The binder covered a largely hydrophobic helical surface of its target, the beta subunit of the snaclec GPIb-binding protein from the pit viper Bothrops jararaca. A short strand and neighbouring loops bordered this patch.

Target sequence: DCPSDWSPYGGHCYKLFKQRMNWADAENLCAQQRKESHLVSFHSSEEVDFLVLLTFPILGPDLYWTGLSNIWNGCSFEWSDGTKVNYNAWASESECVASKTTDNQWWSFPCTRLQYFVCEFQA

The starting design was a helical minibinder of 82 residues: SEKFKELAELLKKKSEDILEAIKEWYEKNGKKFTKEFKNAFEEFKELFEKVVADEATEEDLKKLIKLLKIILSIIEKAEKKQ

In silico complex, binder last:
């Protein structure tokens, strides 16, 4: 069901990429692999455990991008009076979430940081 | 279940790599094997042998994952001491 370079789990296919990229480029690379492929999303501890087995033997103790971010794409803030948001004063940069190969903990970093990554698509 | 079969297949395919990676990372952190690590690692290896032989139950796979978490916790603690 999955391509030979991809690992099956729970009806999905996963691949670790040993290239470090910023979050946006990593997400785009996933999409280039297959139309419906994205950076990995986690919905259970079992899935996270699978990802440890997929990533730790190759990377050792390290980090990889997930699909979790606070980047505002497709949703926008609006003033309640309907005026355009054309001024921003956010206190922090957008953050993206990487997972650690050893302890299943998530770490947030600036989305411009270069990290390995895992792509996923539904088989 | 199918998820456990998929996990078992990954473990089977990567069994030597997983065991070696764990051993190498523990040794890299400058620690000799502790009694806790040795006990967990030996039991982990026994369960891998069941997986390779297609004799592992779902209970065996759950225990294997629990042991892996213990082993990785030990590796992580050793890393923090660097």
């Amino acid at each position: 069901d999955c391509p030979s370079d991809w690992s099956p789990y729970g009806g999905h296919c996963y691949k670790l990429f040993k290239q470090r990229m910023n979050w946006a480029d990593a997400e785009n690379l996933c999409a280039q692999q297959r139309k419906e492929s994205h950076l990995v999303s986690f919905h259970s501890s079992e899935e996270v455990d699978f990802l440890v087995l997929l990533t730790f033997p190759i990377l050792g103790p390290d980090l990889y991008w997930t699909g979790l971010s606070n980047i505002w794409n497709g949703c926008s803030f609006e003033w309640s009076d309907g005026t355009k948001v054309n001024y921003n004063a956010w206190a922090s940069e957008s953050e993206c979430v990487a997972s650690k190969t050893t302890d299943n903990q998530w770490w947030s970093f600036p989305c411009t940081r270069l990290q390995y990554f895992v792509c996923e698509f539904q088989a | 279940s199918e998820k456990f079969k998929e996990l078992a297949e990954l473990l089977k395919k990567k069994s030597e790599d997983i065991l070696e990676a764990i051993k190498e990372w523990y040794e890299k952190n400058g620690k000799k094997f502790t009694k806790e690590f040795k006990n967990a690692f030996e039991e982990f290896k026994e369960l891998f042998e069941k997986v390779v032989a297609d004799e592992a139950t779902e209970e065996d796979l759950k225990k294997l994952i629990k042991l892996l978490k213990i082993i990785l916790s030990i590796i992580e603690k050793a890393e923090k001491k660097q």

All structures and binding effects described here were predicted by computation, and none was measured.

Binder helices 1 and 3 lay against the target's Phe50, Leu53, Phe56 and Pro57, with salt bridges to its Asp49 and Lys100. Each variant was made from, and compared with, the best design so far, called the parent sequence.

The Leu10→Ala, Lys14→Tyr form of the binder was predicted to grip the target about as tightly as the parent sequence. In helix 1, Ala10 kept leucine's contact with target Phe50 but lost Leu53. Lys14 had only grazed target Ile58, whereas Tyr14 packed against Leu54 and hydrogen-bonded to Ser7. Gains and losses may have cancelled, and neither edit was kept.

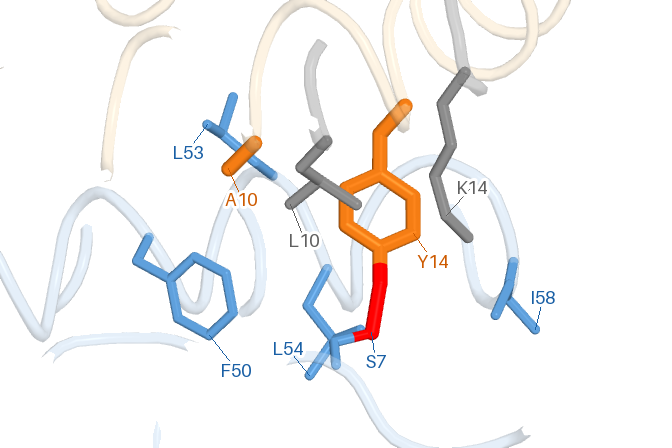
Leu10→Ala and Lys14→Tyr near target Ser7, Phe50, Leu53 and Leu54, with old side chains gray, new ones orange and target residues blue. Each close-up shows one of several predicted models, with close polar atoms joined by dashes; only those that persist from model to model count as bonds in the text.

In the Glu76→Met, Glu79→Ala variant, the binder's modelled hold on the target was essentially unchanged. Met76, in helix 3, gave up a salt bridge to target Lys100 and a hydrogen bond to Thr102, and simply packed on Thr102. It also removed a like charge from beside target Asp103, perhaps in compensation. Ala79 no longer reached target Pro61. The parent sequence stayed.

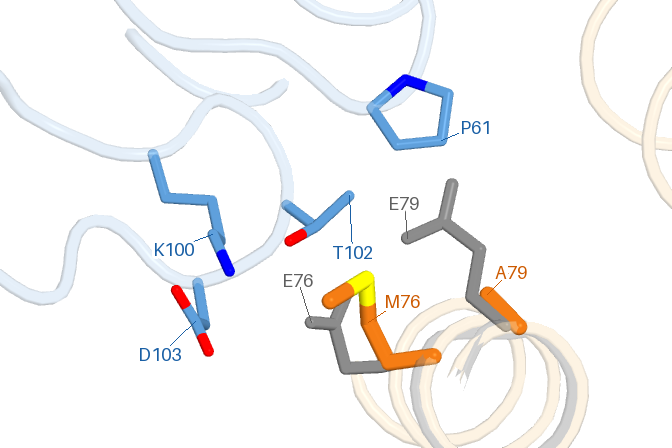
Glu76→Met and Glu79→Ala with target Pro61, Lys100, Thr102 and Asp103.

One would expect the Leu72→Phe, Glu76→Arg variant to bind about as tightly as the parent sequence. Phe72 stayed on target Phe56 and exchanged Thr102 for Val52. Arg76 paired with target Asp103, while binder Glu79 took over the salt bridge to Lys100. With both charges available, this edge of the target seemed to accept either sign. The edits were set aside.

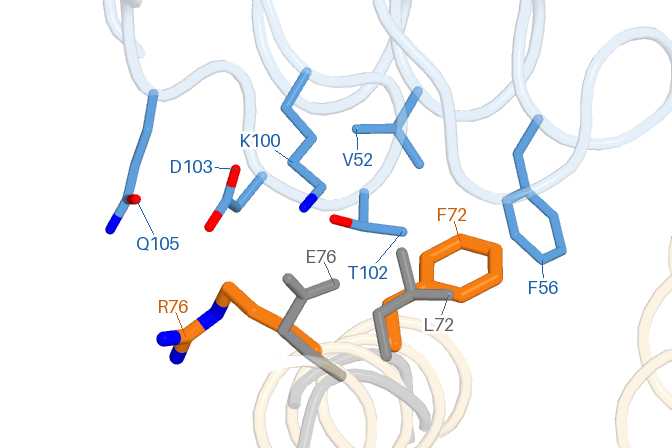
Leu72→Phe and Glu76→Arg with target Val52, Phe56, Lys100, Thr102 and Asp103.

For the Glu6→Met, Leu72→Val variant, the predicted strength of binding shrank, and the binder could not be placed reliably. Glu6 had packed against target Pro8 and Tyr9 and hydrogen-bonded to the Gly10 backbone, a bond that methionine's side chain is poorly suited to make. Valine might also have been too short to span target Phe56 and Thr102 as Leu72 had. Both edits were dropped.

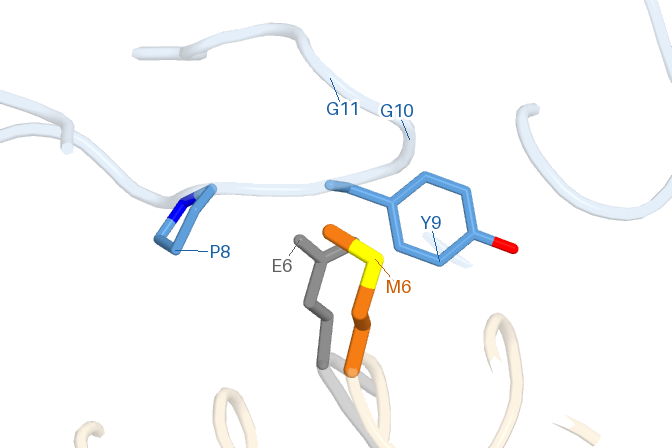
Glu6→Met beside target Pro8, Tyr9 and Gly10.

In silico, Leu11→Lys with Ile22→Thr sharply lowered affinity for the target and left the binding position uncertain. Leu11 had rested on target Leu53, and Ile22 had brushed Phe56. Putting a charge and a hydroxyl into the nonpolar face of helix 1 could have disrupted either the interface or the binder's own fold. The parent sequence was retained.

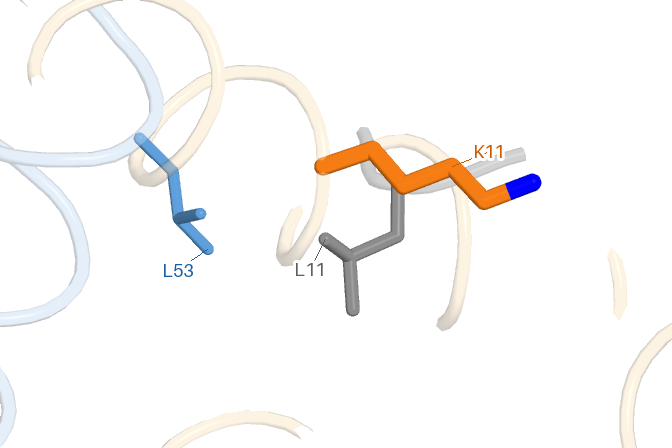
Leu11→Lys beside target Leu53, with the variant laid onto the earlier design's pose.

Ala21→Met with Lys31→Gly appeared highly beneficial to predicted binding. Ala21 had scarcely reached target Phe56 and Pro57, but the longer, flexible methionine packed against Phe56 and Gly60. Binder Ile22 also settled onto Phe56, and Lys14 onto Pro57, although Leu68 left Leu53. Position 31, in a loop, made no lasting target contact before or after. Better filling around Phe56 was a plausible explanation, though glycine might have helped the loop turn. This variant became the parent sequence.

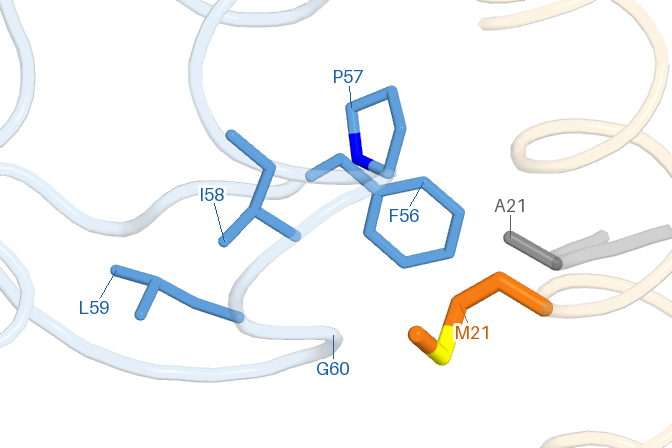
Ala21→Met against target Phe56, Pro57 and Gly60.

The Ile65→Tyr, Lys69→His form was predicted to grip the target far less tightly, with no dependable binding arrangement. In helix 3, Ile65 had packed against target Asp49 and Leu53, and Lys69 had formed a salt bridge with Asp49. Tyrosine may have been too bulky, and the shorter, mostly neutral histidine would be a poor partner for aspartate. Neither was carried forward.

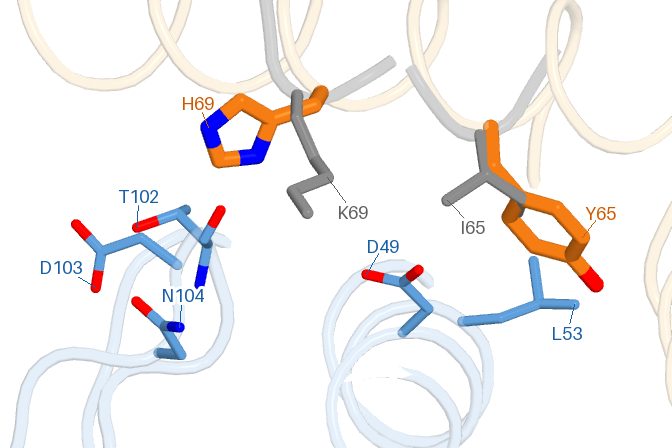
Ile65→Tyr and Lys69→His near target Asp49 and Leu53.

In the Lys14→Leu, Trp25→Glu variant, the computed hold on the target was stronger. Leu14 packed on target Pro57 as lysine had, but without bringing a charge to that nonpolar ring. Glu25 kept tryptophan's contacts with target Phe56 and Pro61 and lost Thr102, so a large aromatic seemed unnecessary at this rim. Binder Leu68 regained Leu53, while Leu7 shifted from Leu53 to Tyr9. Both edits entered the parent sequence, their separate contributions unresolved.

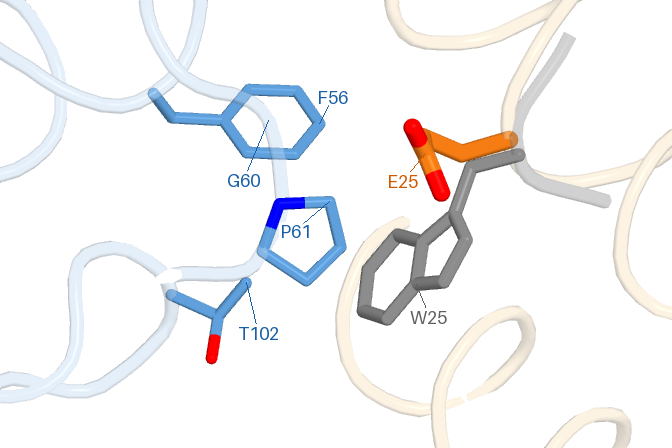
Trp25→Glu with target Phe56, Gly60, Pro61 and Thr102.

One would expect the Leu68→His, Ser73→Ala variant to bind much more weakly than the parent sequence, and no trustworthy pose emerged. Leu68 had packed against target Leu53, whereas Ser73 had no regular contact with the target. A polar ring in this greasy spot was the likelier cause, though the pair could not establish that. The variant was discarded.

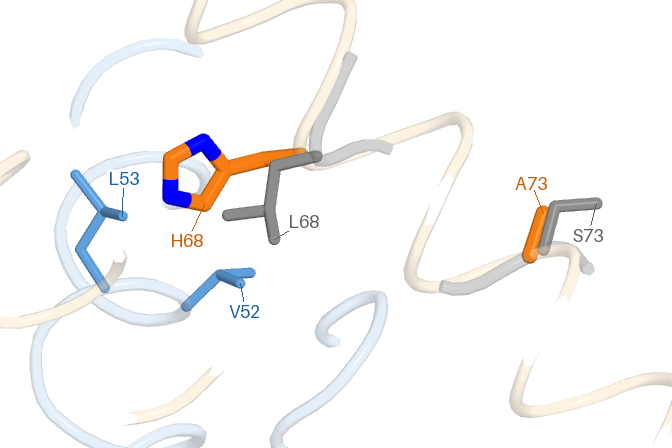
Leu68→His and Ser73→Ala with target Val52 and Leu53, the variant laid onto the earlier design's pose.

For the Glu6→Ala, Glu25→Trp variant, predicted binding strength fell steeply, and the binder's placement became doubtful. Alanine could not supply the side-chain hydrogen bond from Glu6 to the target's Gly10 backbone. Tryptophan returned bulk beside target Phe56 and Pro61, where earlier parent sequences had accommodated it. Either change might have contributed, and neither was kept.

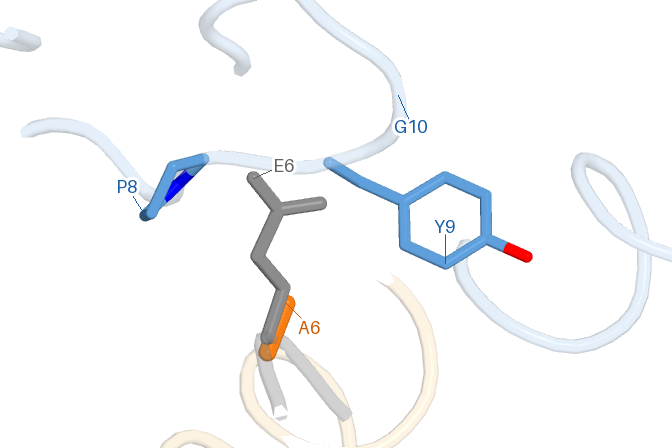
Glu6→Ala beside target Pro8, Tyr9 and Gly10.

In silico, Ile22→Leu with Glu25→Trp lowered affinity for the target. Both positions had packed on target Phe56, and Glu25 on Pro61 as well, but neither new side chain held a consistent contact. Binder Asp17 did gain Pro57. The two residues, about a helical turn apart, may have crowded each other away from the target. The parent sequence was left as it was.

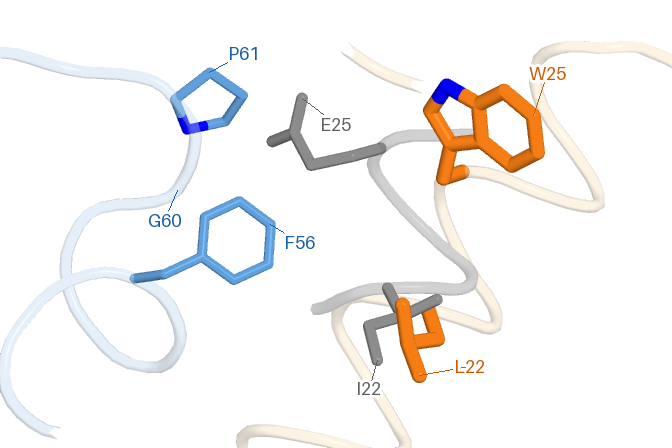
Ile22→Leu and Glu25→Trp with target Phe56, Gly60 and Pro61.

Met21→Leu with Ile65→Tyr appeared severely detrimental to modelled binding, and the complex could not be resolved with confidence. Met21 had stretched across target Phe56, Pro57 and Gly60, which branched leucine might not manage. Tyr65 again replaced the isoleucine on target Asp49 and Leu53. Its presence in another steep decline cast suspicion on it without clearing Leu21. Both were rejected.

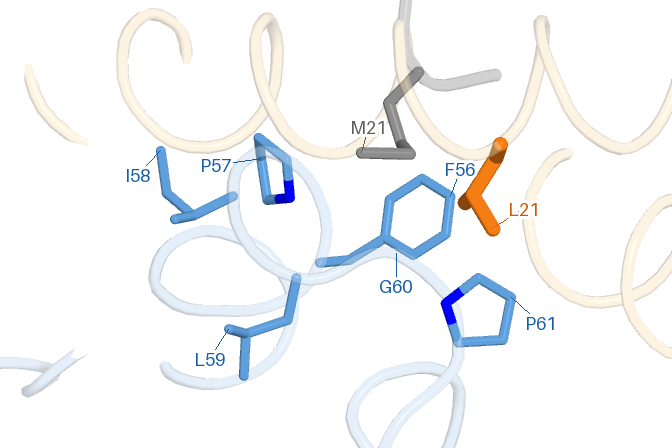
Met21→Leu near target Phe56, Pro57 and Gly60, with the variant laid onto the earlier design's pose.

The Leu11→Ile, Ile22→Leu form was predicted to grip the target more tightly. Ile11 still packed on target Leu53, and Leu22 on Phe56. Elsewhere, binder Asp17 gained Pro57 and Ile58, and Glu79 gained Pro61. Changing the branching while keeping the hydrophobicity may have seated the helices more closely. The result also suggested that the earlier decline with Leu22 had depended on Trp25. This became the parent sequence.

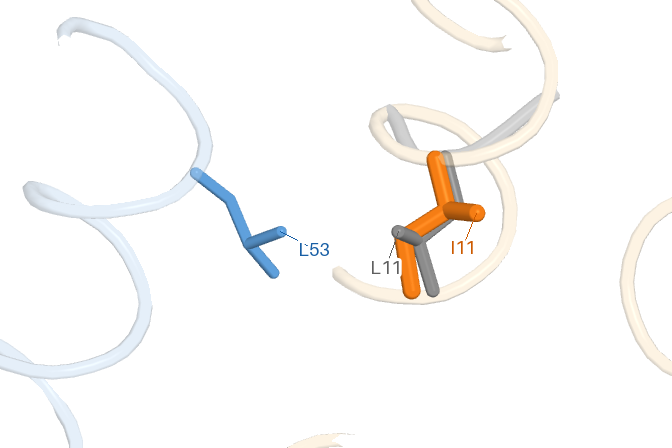
Leu11→Ile against target Leu53.

In the Asn39→Ala, Leu68→His variant, the predicted hold on the target was much weaker. Position 39, in helix 2, stayed clear of the target, and His68 still touched target Leu53, so the contacts did not explain the loss. The recurrence of His68 pointed toward a cost of burying its polar nitrogens, whether against the target or within the binder. The edits were not kept.

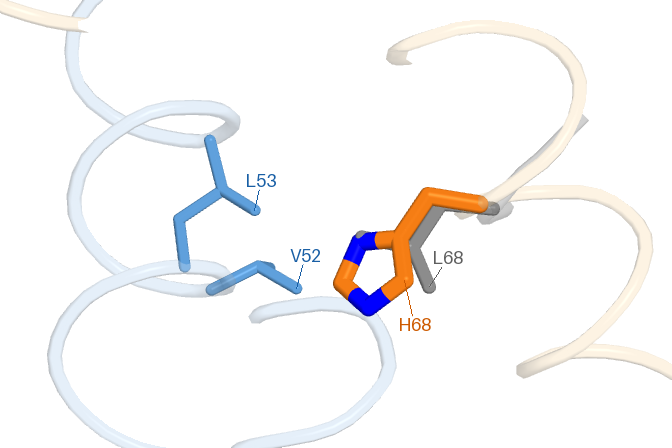
Leu68→His beside target Val52 and Leu53.

One would expect the Leu7→Thr, Leu68→His variant to bind far more weakly than the parent sequence, and its position on the target was unreliable. Leu7 had packed against the target's Tyr9 and Phe50 rings, which small, polar threonine would probably cover less well. Because His68, in place of the leucine on target Leu53, had already accompanied large losses, the effect of Thr7 remained unclear. The parent sequence stood.

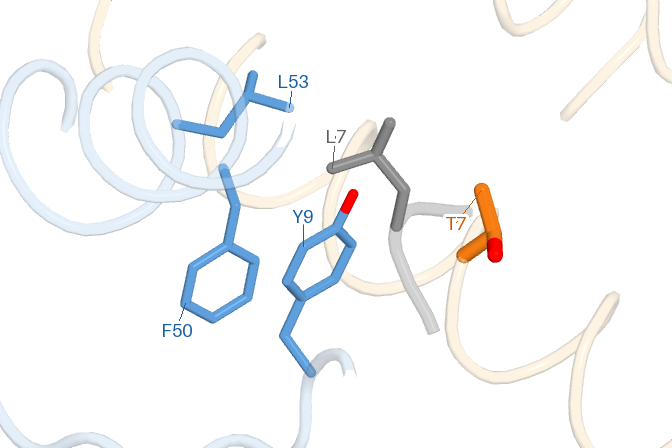
Leu7→Thr near target Tyr9, Phe50 and Leu53, with the variant laid onto the earlier design's pose.

For the Glu6→Asp, Asp17→Leu variant, the computed strength of binding diminished. Asp6 preserved the packing on target Pro8 and Tyr9 and the hydrogen bond to the Gly10 backbone. Leu17 kept target Pro57 but lost Ile58. That lost contact, or aspartate's shorter reach and lower helix propensity at position 6, might have accounted for the decline. Neither edit was adopted.

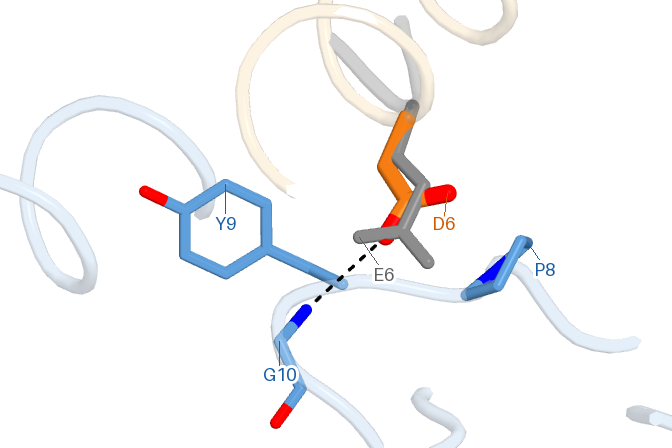
Glu6→Asp beside target Pro8, Tyr9 and Gly10.

In silico, Leu10→Tyr with Glu25→Leu greatly lowered affinity for the target. Tyr10 kept leucine's contacts with target Phe50, Leu53 and Leu54, reached Ser7 and hydrogen-bonded to the Leu54 backbone. Leu25 touched Phe56 and Pro61 as glutamate had. However, binder Leu7 lost Phe50, and Asp17 lost Pro57 and Ile58. The larger ring may have propped helix 1 away from the surface, although Leu25 could have shared the blame. The variant was dropped.

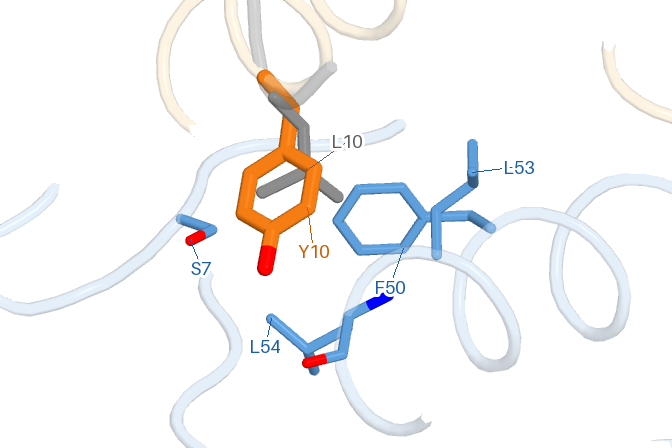
Leu10→Tyr among target Ser7, Phe50, Leu53 and Leu54.

Leu14→Arg with Met21→Pro appeared strongly detrimental to predicted binding. Arg14 traded target Pro57 for Ile58 and a hydrogen bond to the Leu54 backbone. Pro21 lost methionine's packing on Phe56, Pro57 and Gly60, and binder Glu25 and Glu79 both left Pro61. Proline lacks a backbone amide hydrogen and probably distorted helix 1, though arginine's part was not separable. Neither edit was carried forward.

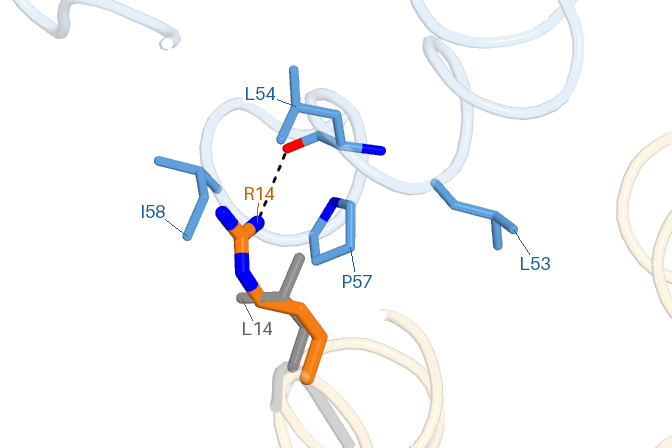
Leu14→Arg with target Leu53, Leu54, Pro57 and Ile58.

The best design overall carried Leu11→Ile, Lys14→Leu, Ala21→Met, Ile22→Leu, Trp25→Glu and Lys31→Gly. It was predicted to bind far better than the starting design, with a confidently modelled interface.

Final sequence: SEKFKELAELIKKLSEDILEMLKEEYEKNGGKFTKEFKNAFEEFKELFEKVVADEATEEDLKKLIKLLKIILSIIEKAEKKQ

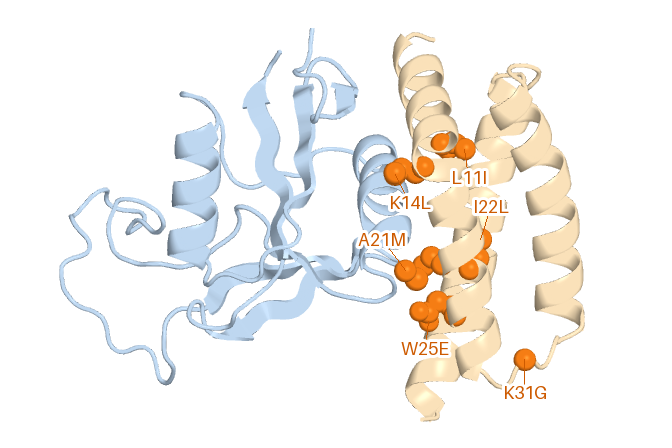
The whole final complex, with the target pale blue, the binder pale orange and side chains that differ from the start as orange spheres.

For this target, the predictions favored a continuous nonpolar face of medium-sized side chains. Binder Leu7, Leu10, Ile11, Ile65 and Leu68 covered the target around Phe50 and Leu53, while Leu14, Ile18, Met21, Leu22 and Leu72 covered Phe56 and Pro57. The largest predicted gain came with the long, flexible Met21, alongside Gly31.

At the margins, the predictions favored polar residues: Glu6 bonding to the target's Gly10 backbone, Lys69 pairing with Asp49, Asp17 beside Pro57 and Ile58, and Glu25 beside Pro61. Positions 76 and 79 were more forgiving. Because edits always came in pairs, individual preferences remained inferences. The predictions argued most consistently against histidine at 68 and tyrosine at 65, and more tentatively against lysine at 11, proline within helix 1, and extra bulk at 10 or 25. A new hydrogen bond did not ensure stronger predicted binding when the surrounding packing was lost.